# Mutating a minibinder against a Methylocystis DUF2267 protein

The surface this binder covers on the DUF2267 domain-containing protein from Methylocystis is mostly helical and hydrophobic, lined with leucine, isoleucine and methionine and interrupted by glycine-containing loops. The 83-residue minibinder lays its first and fourth helices across it.

Target sequence: MEALIKRICESIGVDETVARAAVGHVLAFLQRELPNGPVADLIAKLPGSQEAIAAAASTHAEGLGGALEGLGGLIGGAAGDIMSLVGHLGGIGLGMGQMQKLAHEIFAHAEELVGKENVDKIIEAIPALAPFR

Starting binder: SRRRRRILIRQMDVLFAMYRRDNDDDDRVVRYFRRIRDPIADGGDDVADAVADFRRRNDDDDDDDLQFFVTLLQIAIRELRIA

All structures are computed, and each effect comes from comparing modelled interfaces rather than from measurement. Every variant mutates the incumbent, the best binder so far.

## Variant 1: Y19F

Under Y19F, the predicted interface becomes neither stronger nor weaker. Binder Tyr19, in helix 1, rests against target Met96, and phenylalanine does the same without the hydroxyl. The ring seems sufficient for that contact, and the starting design remains the incumbent.

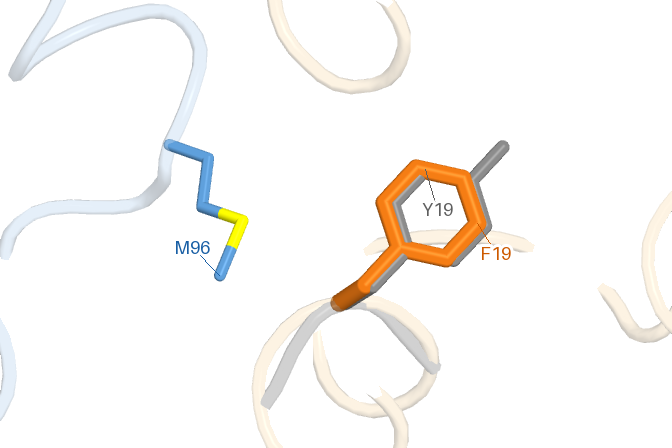
Y19F beside target Met96, with the old side chain gray, the new one orange and target residues blue. Here and below, any dashes link polar atoms that lie close in one sampled model; the text counts only contacts that most of the models share.

## Variant 2: L15F

The computed effect of L15F on binding is unfavorable. Leu15, in binder helix 1, meets target Leu68 and Met83. Phenylalanine also reaches target Met96, but binder Val14 and Met18 lose their respective contacts with target Ala67 and Leu68. The larger ring may crowd its neighbors away.

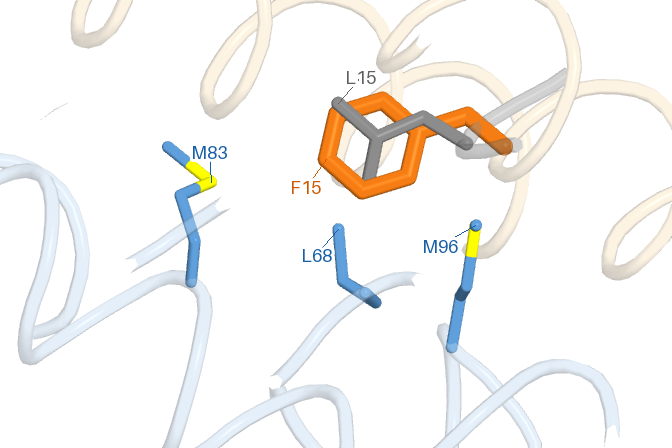
L15F with target Leu68, Met83 and Met96.

## Variant 3: Q11A

Compared with the incumbent, Q11A is predicted to enhance affinity. Both glutamine and alanine touch target Leu71 from helix 1. Elsewhere, binder Arg4 gains a hydrogen bond to the backbone of target Ile75, binder Ile7 leaves that residue, and binder Leu15 reaches target Met96. A small, helix-favoring side chain plausibly suits this greasy patch better than a polar amide. Q11A is carried forward.

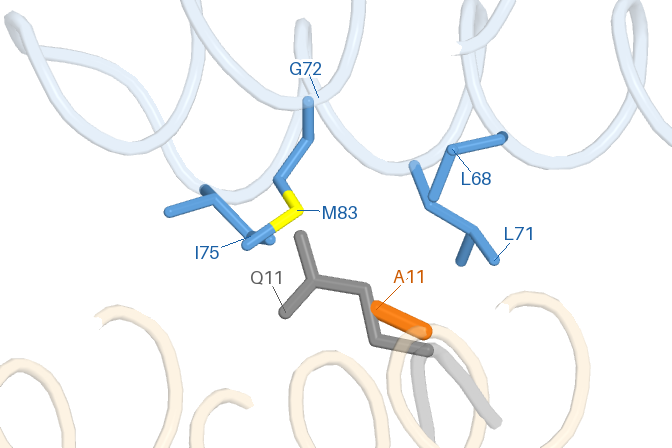
Q11A with target Leu68, Leu71, Gly72, Ile75 and Met83.

## Variant 4: A11G

A11G makes the modelled binder hold the target less well. Without alanine's methyl group against target Leu71, the position only grazes that residue and target Leu68, and binder Arg4 loses its hydrogen bond. Glycine probably costs both packing and helix stability, so Ala11 stays.

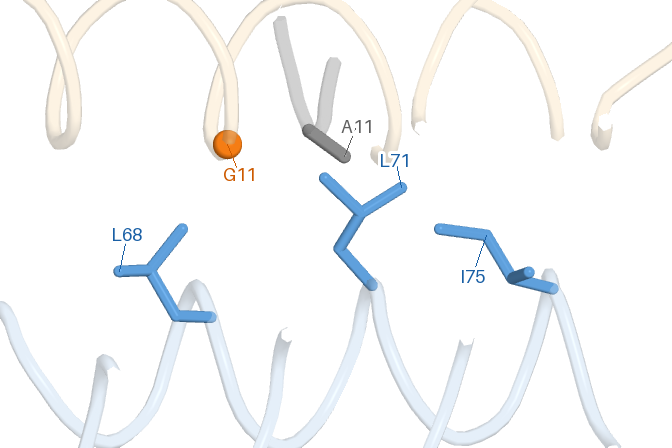
A11G with target Leu68, Leu71 and Ile75.

## Variant 5: A76V

For A76V, predicted binding is flat. Ala76, in binder helix 4, hardly reaches target Met83, whereas valine sits against it. Helix 1 meanwhile both gains and loses contacts, which may offset any benefit. The incumbent keeps alanine.

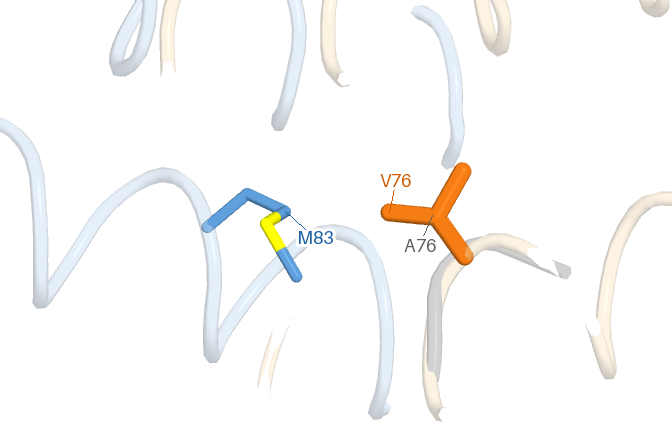
A76V beside target Met83.

## Variant 6: D65S

Under D65S, the interface is expected to stay about as strong. Like aspartate, serine at this helix 4 position touches target Met96 and hydrogen-bonds to the backbone of target Gly97. The negative charge appears dispensable, but removing it brings no gain, and Asp65 stays.

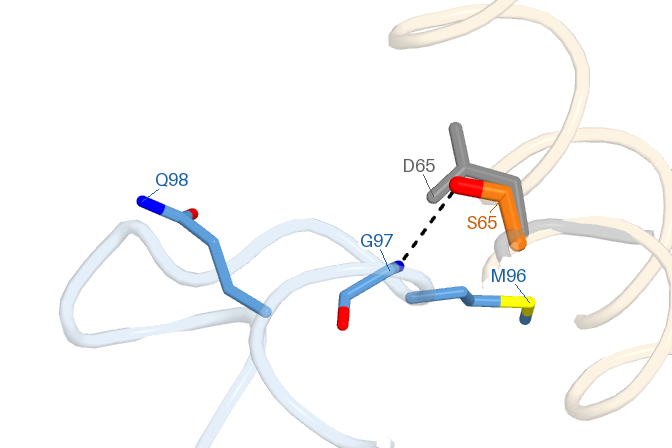
D65S with target Met96, Gly97 and Gln98.

## Variant 7: L8R

L8R has an unfavorable predicted effect on binding. Arginine preserves leucine's contact from helix 1 to target Ile75, but binder Arg4 loses its hydrogen bond there. Placing a charge against a hydrophobic residue, on an already arginine-rich helix, may be the cost.

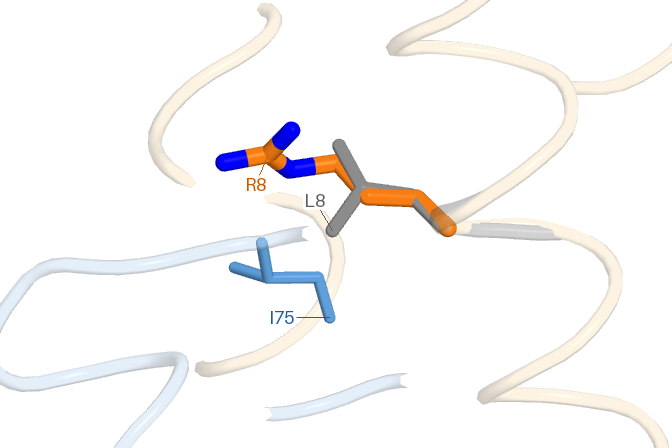
L8R beside target Ile75.

## Variant 8: L15A

Relative to the incumbent, L15A is predicted to preserve affinity. Binder Leu15 contacts target Leu68, Met83 and Met96, while alanine merely brushes Met96. Binder Ile7 and Val14 pick up target Ile75 and Leu71, respectively, perhaps compensating. Leucine stays, though the position evidently accepts shrinking better than enlargement.

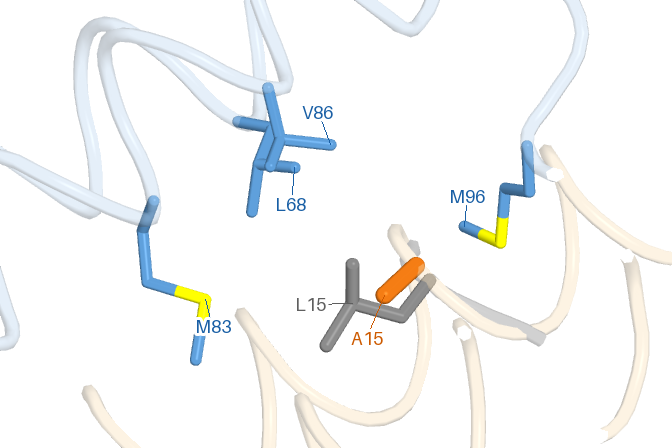
L15A with target Leu68, Met83, Val86 and Met96.

## Variant 9: Y19D

With Y19D, the design is expected to bind worse. Aspartate scarcely reaches target Met96, where the tyrosine ring lies in the incumbent, and binder Arg4 and Leu8 lose their hold on target Ile75. A short, charged side chain is probably a poor partner for methionine.

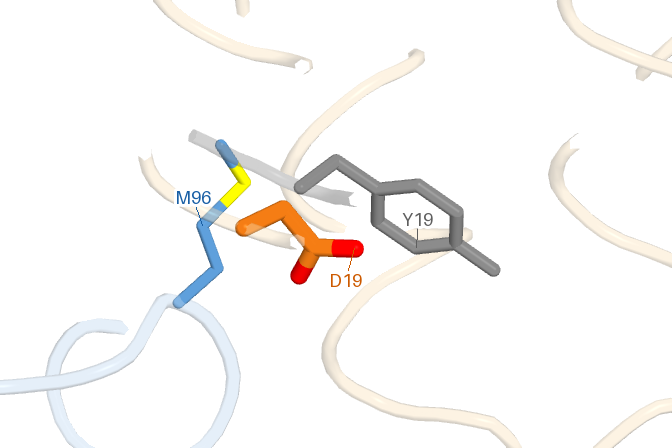
Y19D beside target Met96.

## Variant 10: I7V

The prediction for I7V is level binding. Ile7, in binder helix 1, leans on target Leu74; valine keeps that contact and adds target Ile75. Both side chains are branched and hydrophobic, which may make them interchangeable here.

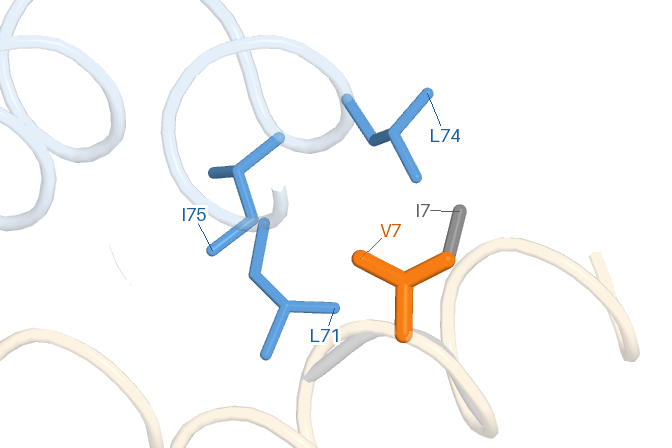
I7V with target Leu71, Leu74 and Ile75.

## Variant 11: I7F

Under I7F, the modelled interface is no stronger or weaker. The ring extends beyond target Leu74 to Leu71 and Ile75, while the binder's own Ile75 loses target Met83. Touching more residues need not improve a design.

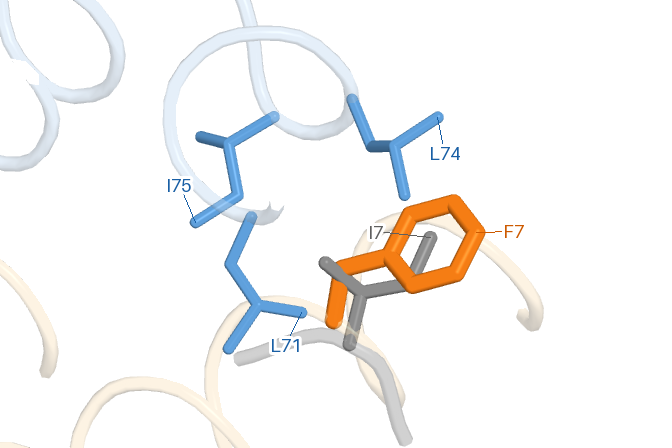
I7F with target Leu71, Leu74 and Ile75.

## Variant 12: I7R

The computed effect of I7R on binding is neutral. Arginine also keeps target Leu74 and adds Leu71 and Ile75, possibly using its hydrocarbon stem while its charge stays in water. Position 7 appears permissive, and the incumbent retains isoleucine.

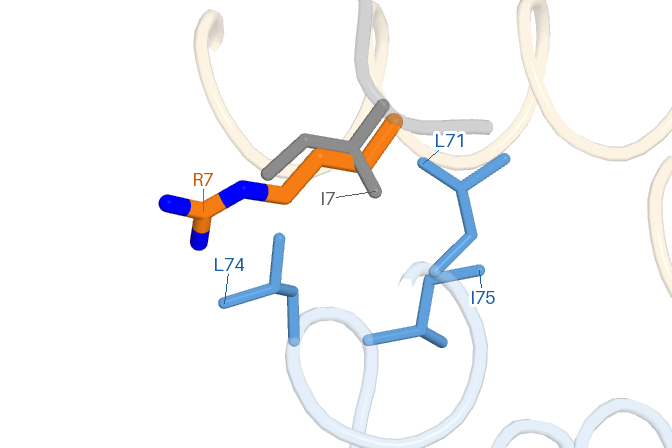
I7R with target Leu71, Leu74 and Ile75.

## Variant 13: F68Q

F68Q is predicted to match the incumbent's affinity. Phe68, in binder helix 4, nestles among target Val86, Met96, Met99, Gln100 and Phe132. Glutamine gives up Val86 and Met99, while binder Leu72 gains target Met96. The contacts do not readily explain why losing the ring is tolerated. Phe68 stays.

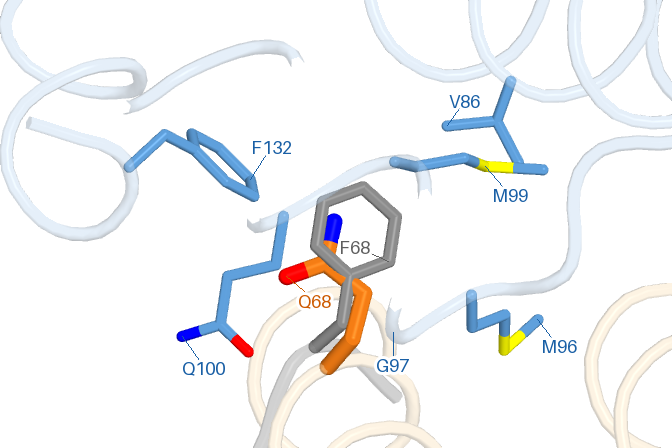
F68Q with target Val86, Met96, Gly97, Met99, Gln100 and Phe132.

## Variant 14: I75F

With I75F, the modelled design binds about as well as before. Binder Ile75, in helix 4, contacts target Ala79, Ile82, Met83 and Phe132. Phenylalanine exchanges Ala79 and Met83 for target Ala128 and Pro131. This looks like an even trade of hydrophobic surfaces, and it is not adopted.

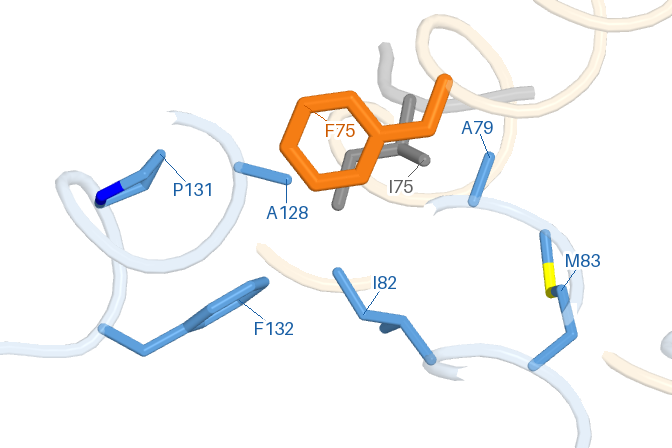
I75F with target Ala79, Ile82, Met83, Ala128, Pro131 and Phe132.

## Variant 15: Q74E

For Q74E, predicted binding is up. Neither glutamine nor glutamate at this helix 4 position makes lasting contact with the target. Elsewhere, binder Ile7 and Glu79 replace Arg4 and Leu8 against target Ile75, and binder Val14 replaces Ala11 against target Leu71. The new charge may influence how the binder's helices sit, but the contacts establish no cause. Q74E joins Q11A in the incumbent.

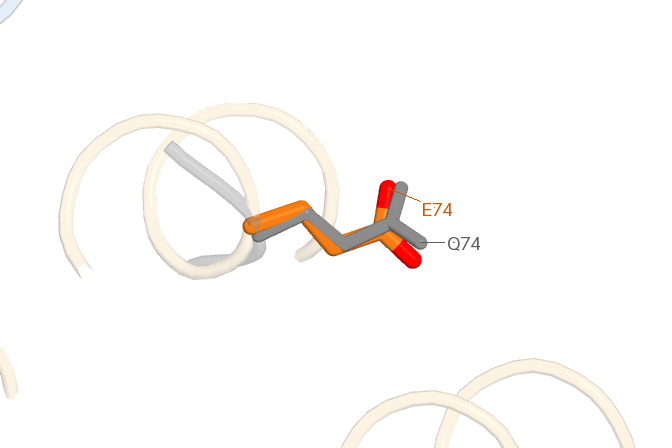
Q74E, with no target residue near enough to draw.

## Variant 16: A76L

Under A76L, the predicted interface becomes weaker. Binder Ala76 now skims target Ile75 and Met83. Leucine presses against Met83, and some earlier helix 1 contacts return, but binder Leu15 loses target Met96 and binder Arg21 loses a hydrogen bond to the backbone of target Gly90. Leucine may exceed the available room, although the tolerated valine was tested before Q74E.

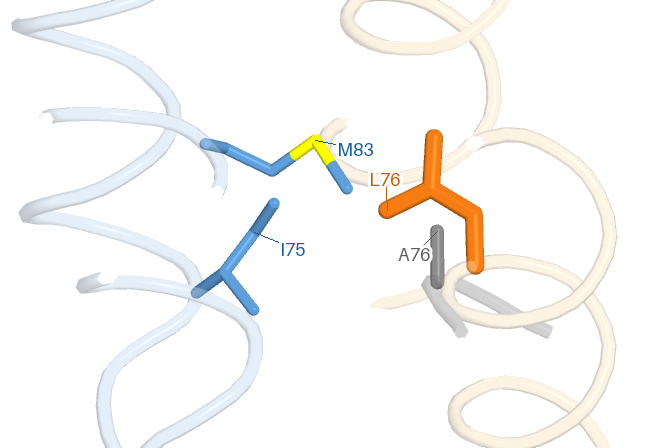
A76L with target Ile75 and Met83.

## Variant 17: Y19F

On the present incumbent, Y19F has an unfavorable computed effect on binding. Binder Tyr19 now only grazes target Met96; phenylalanine makes fuller contact, but binder Ile7 loses target Ile75. These shifts leave the cause unclear. The same mutation is neutral in the starting design, so its effect appears to depend on the surrounding sequence.

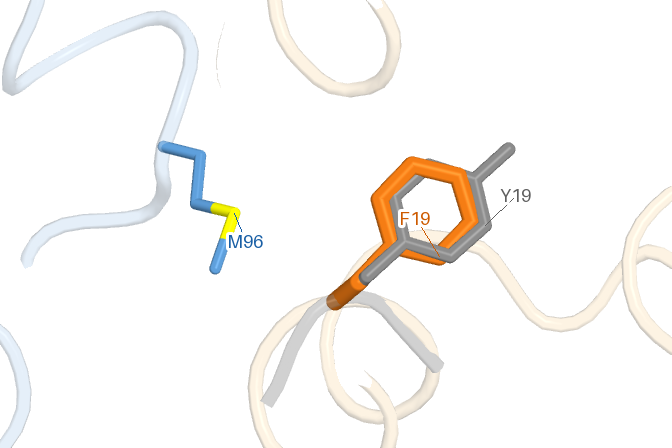
Y19F beside target Met96.

## The final design

The best design carries Q11A and Q74E. Its modelled interface is confident, and it is predicted to bind far better than the starting design.

Final binder: SRRRRRILIRAMDVLFAMYRRDNDDDDRVVRYFRRIRDPIADGGDDVADAVADFRRRNDDDDDDDLQFFVTLLEIAIRELRIA

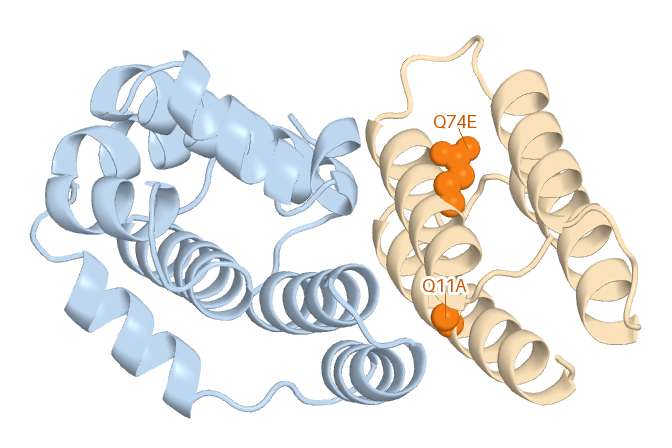
The final complex, with the target pale blue, the binder pale orange and the Q11A and Q74E side chains as orange spheres.

## What this target wants from a binder

The predictions favor two helices presenting a largely hydrophobic face. On helix 1, binder Val14, Leu15, Ala17 and Met18 cover the patch around target Leu64 and Leu68, while binder Ile7 and Arg10 extend the coverage to target Leu71, Leu74 and Ile75. On helix 4, binder Phe68, Phe69, Thr71, Leu72 and Ile75 span target Met83, Val86, Met96 and Phe132. Polar side chains reach the target's loop backbones: binder Arg21 bonds to target Gly90 and Leu94, and aspartate or serine at binder position 65 bonds to target Gly97.

Within the binder, the predicted gains come from alanine at 11, which outperforms both glutamine and glycine, and glutamate at 74, outside the contact surface. Position 7 accepts varied side chains, while alanine at 15, glutamine at 68 and phenylalanine at 75 are each tolerated singly. Position 19 is best left as tyrosine and position 76 kept small.

The predictions disfavor phenylalanine at 15 and leucine at 76, probably for their bulk, and arginine at 8 and aspartate at 19, probably for bringing charge to a hydrophobic surface.